Client: The target is an HTH cro/C1-type domain-containing protein, with this sequence: MVKPTRVTNSIRIIREGAGLTQAELAAQIGVTRQTLIAIEQGKYSPSLELAFQIARVFAVGLDDIFQYPADPSAKERS

The starting antibody Fv, numbered sequentially along each chain (H: heavy, L: light), is: VH: EVQLQQSGPELVKPGASVKISCKASGYVFKKTVFNWVKQSHGKSLEWIGNIKLYDGSTSYNQKFKGKATLTVDKSSTTAYMELRSLTSEDSAVYYCTRGYEGFTGFRYWGQGTTLTVSS VL: DIVMTQSHKFMSTSVGDRVSITCKASQDISNYLAWYQQKPGQSPKLLIYSASDRYTGVPDRFTGSGSGTDFTFTISSVQAEDLAVYYCQQEYSEPYTFGGGTKLEIK

Computed backbone of the complex, before any changes:
Amino acid sequence: MVKPTRVTNSIRIIREGAGLTQAELAAQIGVTRQTLIAIEQGKYSPSLELAFQIARVFAVGLDDIFQYPADPSAKERS
Amino acid sequence: EVQLQQSGPELVKPGASVKISCKASGYVFKKTVFNWVKQSHGKSLEWIGNIKLYDGSTSYNQKFKGKATLTVDKSSTTAYMELRSLTSEDSAVYYCTRGYEGFTGFRYWGQGTTLTVSS
Amino acid sequence: DIVMTQSHKFMSTSVGDRVSITCKASQDISNYLAWYQQKPGQSPKLLIYSASDRYTGVPDRFTGSGSGTDFTFTISSVQAEDLAVYYCQQEYSEPYTFGGGTKLEIK
């Protein structure tokens, strides 16, 4: 079951920067290519374990890959 | 979007040195490996060596030891190749490539730098 | 050094034909074999890595096969834009070496 997520990610950009195919990254982190495609498209967030595995492939931090957008309903308080 | 931009063509005299640059754009990270490849006019490709972005470590084809020196500037994500004691045999197109440690295939290629050594 | 031999320097074909280009290594290189396409005036482009894996964006008509010492690159239905020189390359051990290239001409 795919759950909605506000988490965004830069996995495609980072993977293409490394020159890796979707199949290669999927193999490195133990998922199917279809699962990686869904994660790249933002259809659901990976587990915390999987997120760290992705970060390790690229030797970067989680904050380099994943973002949680600011709450657009927040008003400036005076 | 990943691009490799090499410095422009060089026309030099025998005995001189030249330094060719290769600037990576787009997302570039620690495990990047730059390879350098020589292509003499209309002929096959020869691997010169590589350099790792993270620690600057190099590996050279023995044929090019003493001829080529590879360096990298992490702050500008630019790889350099210096060729010394140039002769007419060094006239060629030189390519840089960009890959990732642990993965095969030269994935991204620069546009090439033409070197002409003429007396 | 591992010598990579492409026995044919030129091959002539017609649009729609199936063409195969061979590459032989002087020693066992497992599957550490890549194929590159170089069109006139352009940089080489990776088509196949690990002997049989297509790189991103490479059409299905391009395939690679083989392991050990004998490798084959096949275009299942040649198109006009496939006019190029094709190089094999081993990445089994340094120095990484290339074959002499096979120029595919379309008659």

Consultant: Every structure and outcome here is a computational prediction, with no assay behind it.

Client: Is the interaction likely to be reinforced by H:phenylalanine 29 to valine together with H:tyrosine 100 to asparagine?

Consultant: No, likely undermined. In the parent sequence, H:Phe29 in CDR-H1 rests against the target's Ile14, Gly17, Ala18 and Phe58. H:Tyr100 in CDR-H3 covers target Ala18, Leu20 and Phe58 and hydrogen-bonds to the Val57 backbone. The mutant cannot be placed reliably. Removing both rings may expose this hydrophobic patch, but neither edit can be blamed individually.

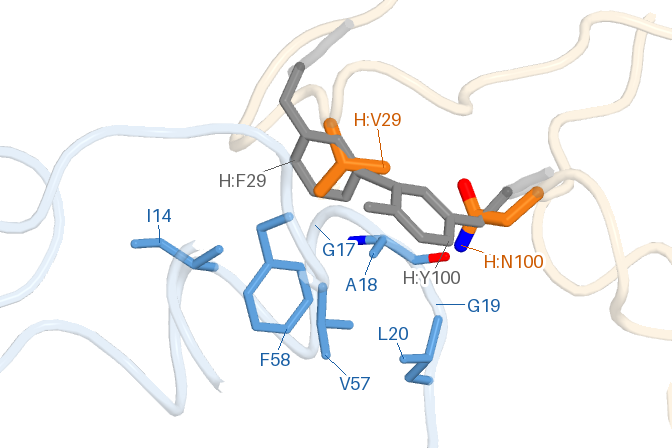
H:Phe29 to valine and H:Tyr100 to asparagine, overlaid on the parent pose near target Ala18 and Phe58, with old side chains gray, new ones orange and target residues blue. Here and below, any dashes link polar atoms that lie close in one sampled model; the text follows the consensus of the predictions, so the two can differ.

Client: I'd welcome your opinion on whether H:tyrosine 108 to histidine pushes affinity up or down.

Consultant: Down, in the prediction. H:Tyr108 in CDR-H3 hydrogen-bonds to the target's Glu16 backbone and lies against Gly19. Histidine is shorter and may not reach as well, though the mutant's pose is too uncertain to tell.

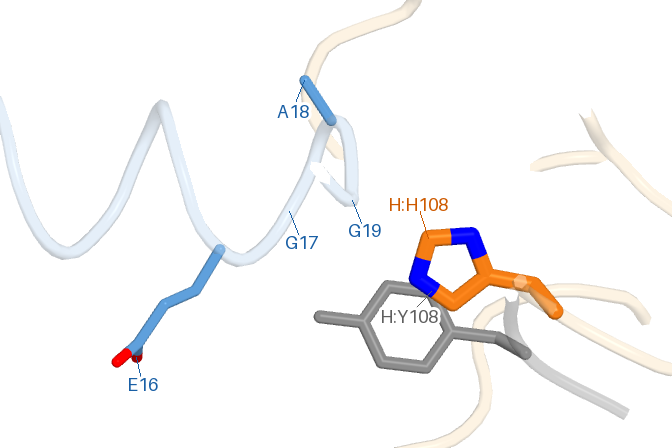
H:Tyr108 to histidine, beside target Glu16 and Gly19.

Client: With L:tyrosine 49 to asparagine, is binding tightened or loosened?

Consultant: Tightened, by the look of the model, so this becomes the parent sequence. The framework tyrosine hydrogen-bonds to the target's Thr21 and leans on Thr21 and Glu24, whereas asparagine only grazes Glu24. These sparser contacts don't explain the gain.

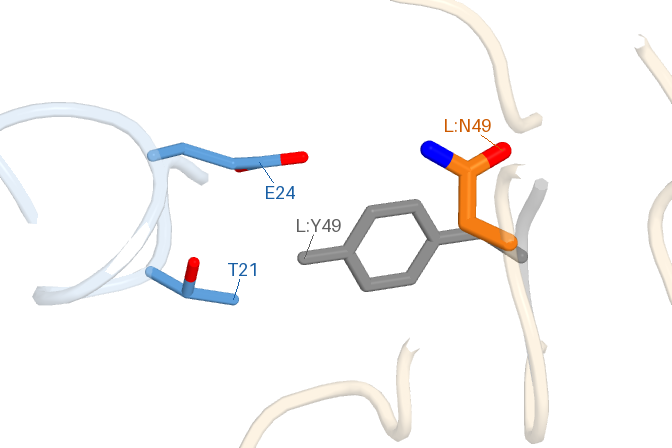
L:Tyr49 to asparagine, near target Thr21 and Glu24.

Client: Are H:phenylalanine 103 to threonine and L:arginine 54 to glutamine a gain-of-affinity pair?

Consultant: No, they sharply reduce predicted affinity. H:Phe103 in CDR-H3 sits against the target's Leu20, Glu24 and Gln28, while L:Arg54 in CDR-L2 just brushes Thr21. No dependable pose emerges for the mutant. Losing the ring's broad surface is the likelier cause, although the pairing leaves that unproven.

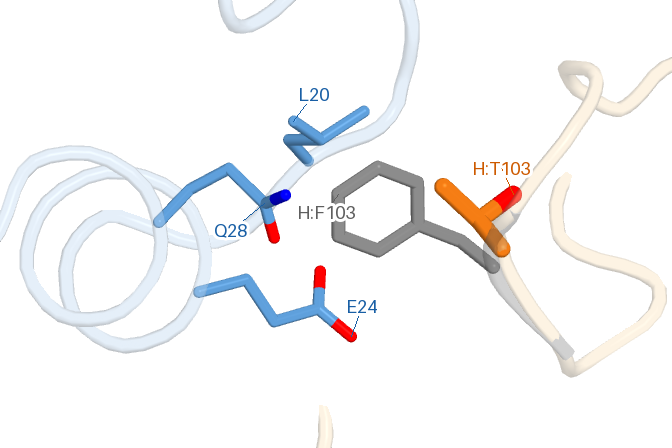
H:Phe103 to threonine, overlaid on the parent pose by target Leu20, Glu24 and Gln28.

Client: If you tried H:phenylalanine 29 to serine with H:tyrosine 108 to serine, what would you anticipate?

Consultant: Essentially no change in predicted binding, so the parent sequence stays. H:Ser29 keeps only Ala18 of the ring's target partners, and H:Ser108 loses hold of Glu16 and Gly19. Meanwhile, H:Arg98 gains a hydrogen bond to the target's Ala18 backbone, and L:Asn49 to Glu24. These may offset the losses; apparently neither ring is indispensable here.

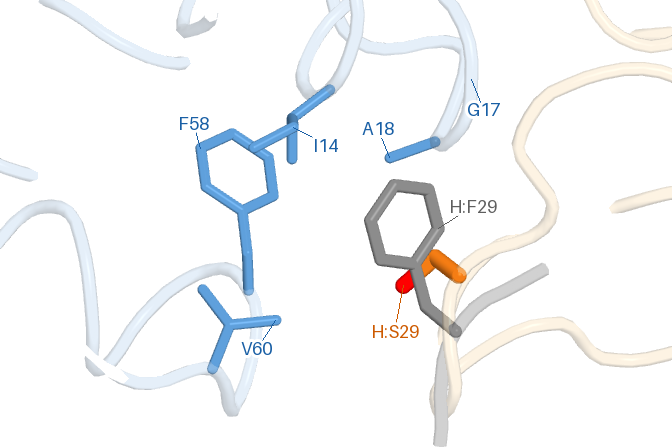
H:Phe29 to serine, near target Ile14, Ala18 and Phe58.

Client: Does the H:tyrosine 27 to serine mutant represent an improvement?

Consultant: No; modelled binding is neither better nor worse. In this parent sequence, H:Tyr27 in CDR-H1 only skims the target's Gly17, Val60 and Asp64, so there is probably little to lose when serine makes no lasting contact. Elsewhere, L:Asn49 gains a hydrogen bond to target Glu24, and H:Phe29 leaves Phe58.

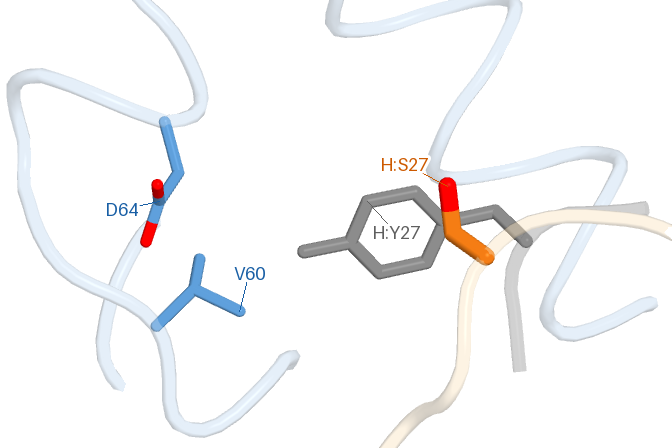
H:Tyr27 to serine, near target Val60 and Asp64.

Client: Is the interaction likely to be reinforced by H:phenylalanine 29 to asparagine?

Consultant: Yes, likely reinforced, and greatly. Asparagine gives up the ring's wide hydrophobic contact but stays against the target's Ala18 and hydrogen-bonds to the backbone of Ile14 and Ala18. An amide plausibly suits the exposed carbonyls near this helix's end.

The surroundings shift too: H:Tyr27 settles on target Ile13, H:Lys30 bonds to the Ala59 backbone and L:Asn49 to Glu24, while H:Val2 leaves Gly17. This is the new parent sequence.

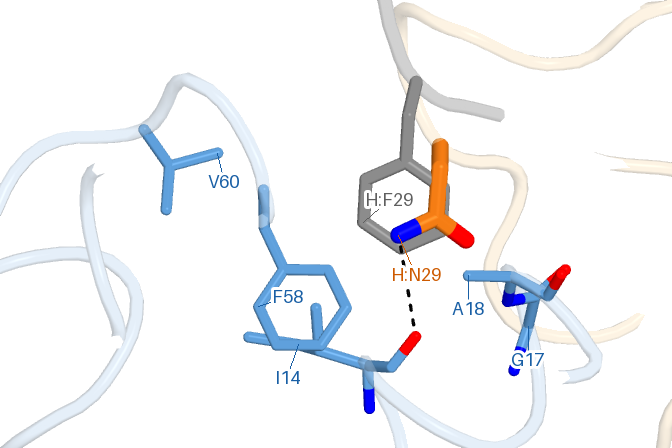
H:Phe29 to asparagine, beside target Ile14, Gly17 and Ala18.

Client: Would you say H:arginine 107 to asparagine pushes affinity up or down?

Consultant: Down, steeply, by the prediction. H:Arg107 in CDR-H3 lies against the target's Gly19, hydrogen-bonds to its backbone and forms a salt bridge with Glu24. Asparagine lacks both the reach and the charge, which may be why the mutant finds no convincing pose.

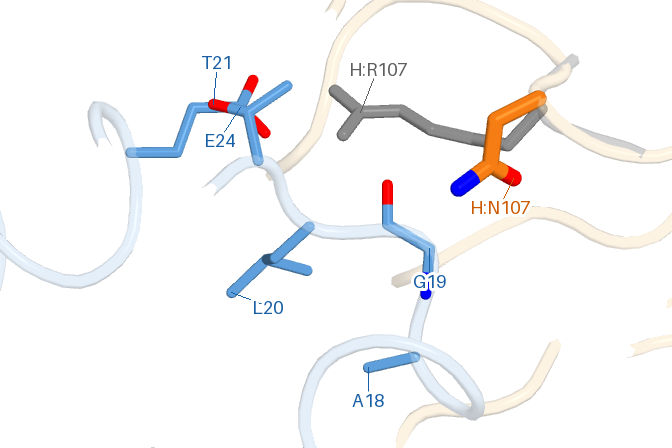
H:Arg107 to asparagine, overlaid on the parent pose near target Gly19 and Glu24.

Client: With H:lysine 52 to arginine, is binding tightened or loosened?

Consultant: Much loosened, by the look of the model. Neither side chain at this CDR-H2 position touches the target consistently. H:Lys30 loses its bond to the target's Ala59 backbone, hinting at an indirect effect, but the contacts don't account for so large a drop.

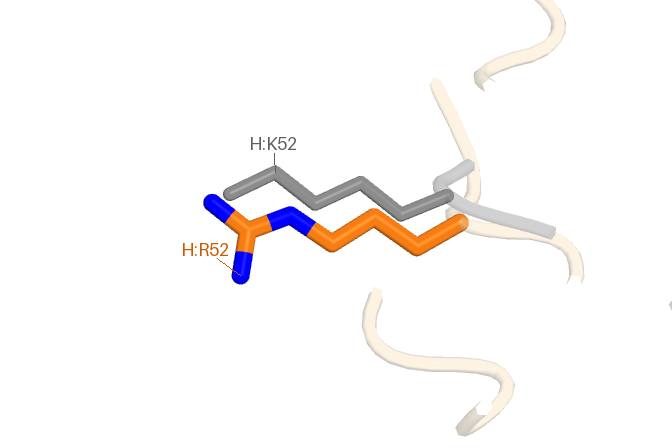
H:Lys52 to arginine, with the old binder overlaid on the new pose and no target residue close enough to draw.

Client: Is L:threonine 56 to arginine a gain-of-affinity edit?

Consultant: No, it reduces predicted affinity. The threonine in CDR-L2 lightly touches the target's Thr21, while arginine brings a positive charge close to the target's Arg15. Repulsion is a reasonable explanation, and the bond from H:Lys30 to target Ala59 disappears as well.

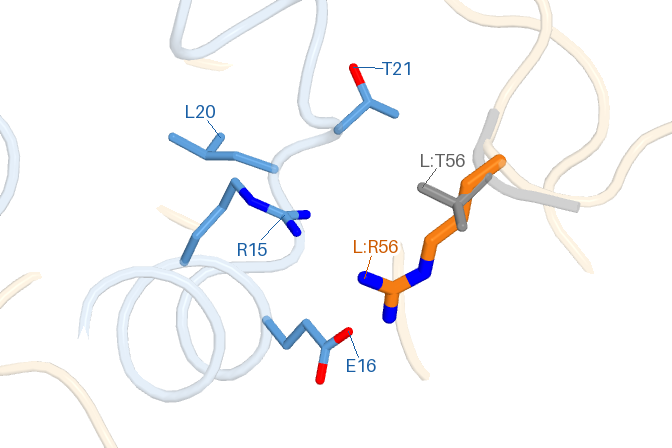
L:Thr56 to arginine, near target Arg15 and Thr21.

Client: What outcome would you anticipate from H:tyrosine 27 to phenylalanine?

Consultant: A decline in computed binding. Tyrosine now nestles against the target's Ile13 and Ile14; without the hydroxyl, the ring contacts Ile14, Gly17 and Val60. H:Val2 regains target Gly17 and H:Lys31 bonds to the Val57 backbone, but H:Lys30 releases Ala59. The loop seems to settle less favorably, despite its new contacts.

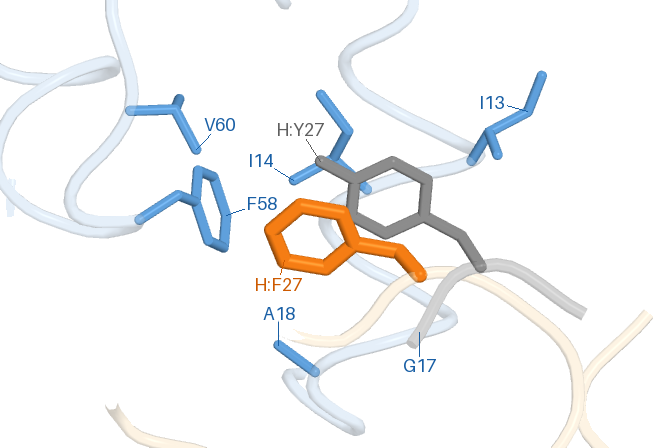
H:Tyr27 to phenylalanine, among target Ile13, Ile14, Gly17 and Val60.

Client: Does the H:arginine 107 to methionine mutant improve binding?

Consultant: No, it is a large predicted regression, with no trustworthy pose. Methionine offers much of arginine's length but cannot replace the salt bridge to the target's Glu24 or donate a side-chain hydrogen bond to Gly19. Alongside the asparagine result, that suggests the charged tip matters.

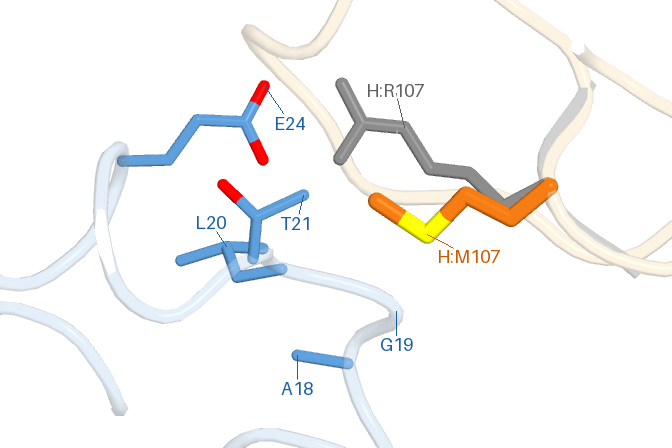
H:Arg107 to methionine, overlaid on the parent pose near target Gly19 and Glu24.

Client: Is the interaction likely to be reinforced by H:tyrosine 54 to leucine with L:asparagine 49 to tyrosine?

Consultant: Yes, likely reinforced, and both edits enter the parent sequence. H:54 in CDR-H2 has no stable target contact with either side chain. The restored L:Tyr49 trades asparagine's hydrogen bond to target Glu24 for one to Thr21 and rests against both, while H:Phe103 comes off Glu24.

Asparagine fared better at L:49 earlier, so either the preference depends on context or the leucine helps indirectly. This mutant cannot separate those possibilities.

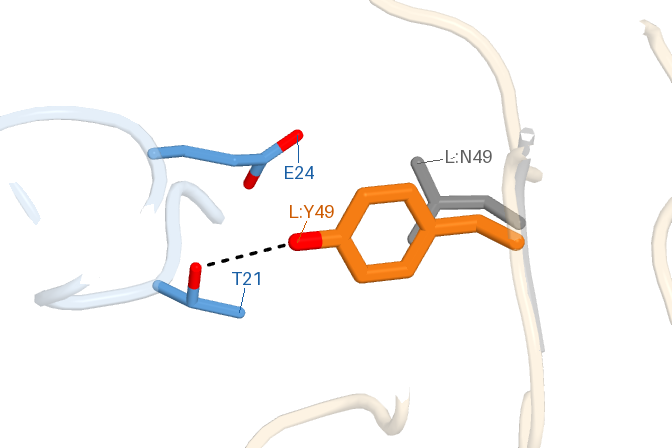
L:Asn49 to tyrosine, beside target Thr21 and Glu24.

Client: In your opinion, does H:phenylalanine 103 to methionine with H:arginine 107 to asparagine push affinity up or down?

Consultant: Far down, in the prediction, and the pose is unresolved. The edits remove the ring lying on the target's Leu20 and Gln28 and the arginine holding Gly19 and Glu24. The H:107 edit was very damaging alone, so this says little about methionine at H:103.

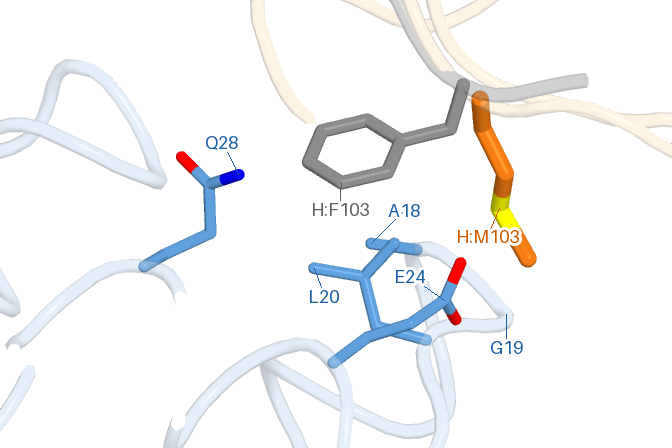
H:Phe103 to methionine, overlaid on the parent pose by target Leu20 and Gln28.

Client: With H:asparagine 29 to isoleucine and H:arginine 107 to glutamine, is binding tightened or loosened?

Consultant: Greatly loosened, going by the model, which cannot dock it with confidence. Isoleucine has no polar group for the target's Ile14 and Ala18 backbone, and neutral glutamine cannot form a salt bridge with Glu24. Either loss could contribute.

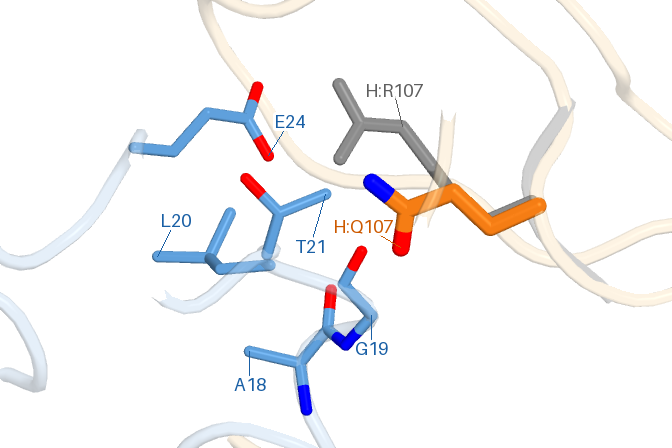
H:Arg107 to glutamine, overlaid on the parent pose near target Gly19 and Glu24.

Client: Is H:asparagine 29 to serine a gain-of-affinity edit?

Consultant: No, it lowers predicted affinity. Asparagine's hydrogen bonds to the target's Ile14 and Ala18 vanish, and serine keeps no persistent contact. Being small and polar appears insufficient; the amide's reach and geometry probably count.

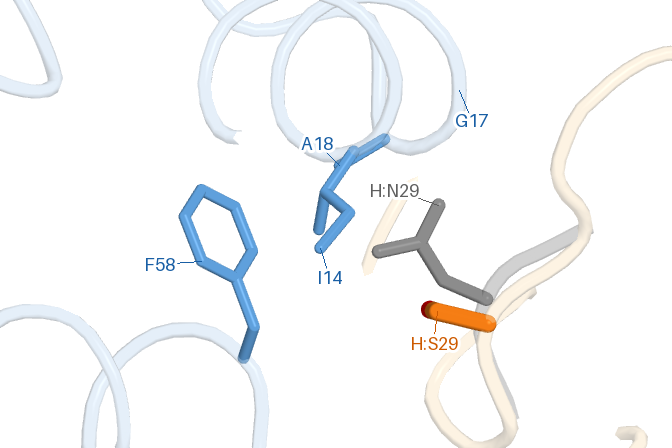
H:Asn29 to serine, near target Ile14 and Ala18.

Client: And what would you anticipate from H:arginine 98 to asparagine?

Consultant: A large decline in predicted binding. H:Arg98, at the base of CDR-H3, hydrogen-bonds to the target's Gly17 backbone. Asparagine, presumably too short, makes no regular contact, and H:Val2 moving onto Gly17 does not compensate.

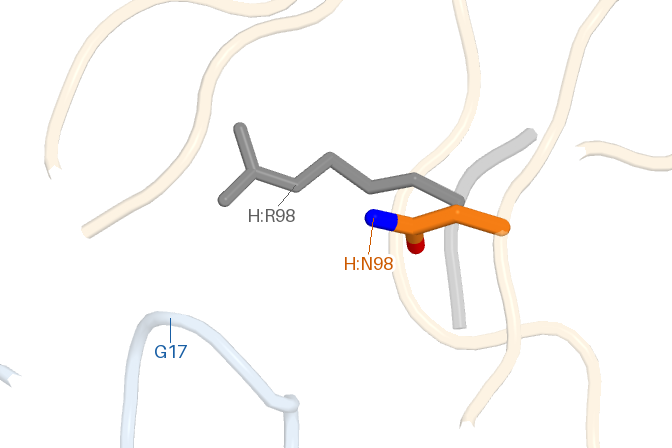
H:Arg98 to asparagine, near target Gly17.

Client: Which design comes out best overall?

Consultant: The one carrying H:phenylalanine 29 to asparagine and H:tyrosine 54 to leucine, with L:Tyr49 back as it began. It is predicted to bind far better than the start, with a confidently modelled interface.

Its sequence is: VH: EVQLQQSGPELVKPGASVKISCKASGYVNKKTVFNWVKQSHGKSLEWIGNIKLLDGSTSYNQKFKGKATLTVDKSSTTAYMELRSLTSEDSAVYYCTRGYEGFTGFRYWGQGTTLTVSS VL: DIVMTQSHKFMSTSVGDRVSITCKASQDISNYLAWYQQKPGQSPKLLIYSASDRYTGVPDRFTGSGSGTDFTFTISSVQAEDLAVYYCQQEYSEPYTFGGGTKLEIK

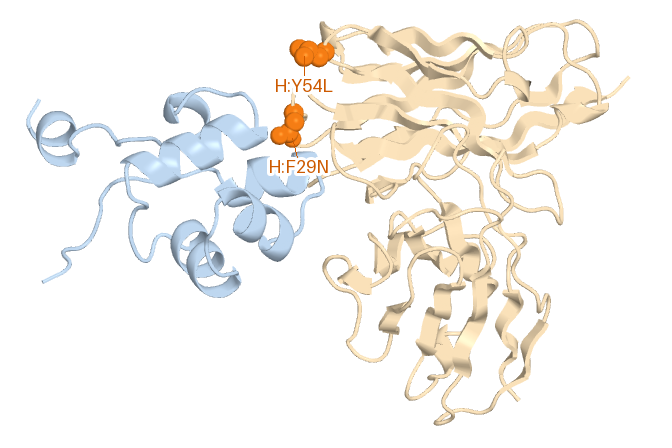
The whole final complex, with the target pale blue, the binder pale orange and side chains differing from the start as orange spheres.

Client: So what does this target want from a binder?

Consultant: The predictions favor hydrogen bonds to the exposed backbone where the target's helix turns into the Gly19 loop. That means an amide at H:29 for Ile14 and Ala18, arginine at H:98 for Gly17, and arginine at H:107 for Gly19 and the Glu24 charge. H:Tyr108 and L:Tyr55 add backbone bonds to Glu16 and Gly19, respectively.

Around that core, the favored design keeps aromatic side chains: H:Tyr27 on target Ile13 and Ile14, H:Tyr100 on Ala18 and Phe58, and H:Phe103 on Leu20 and Gln28, though the last two were never edited alone. L:49 can take tyrosine or asparagine, depending on context.

The predictions argue against shorter, neutral replacements for either arginine, serine in place of H:Asn29, histidine at H:108, phenylalanine at H:27, arginine at H:52 and positive charge near the target's Arg15. They also favor preserving the bond from H:Lys30 to target Ala59, whose loss accompanies several declines.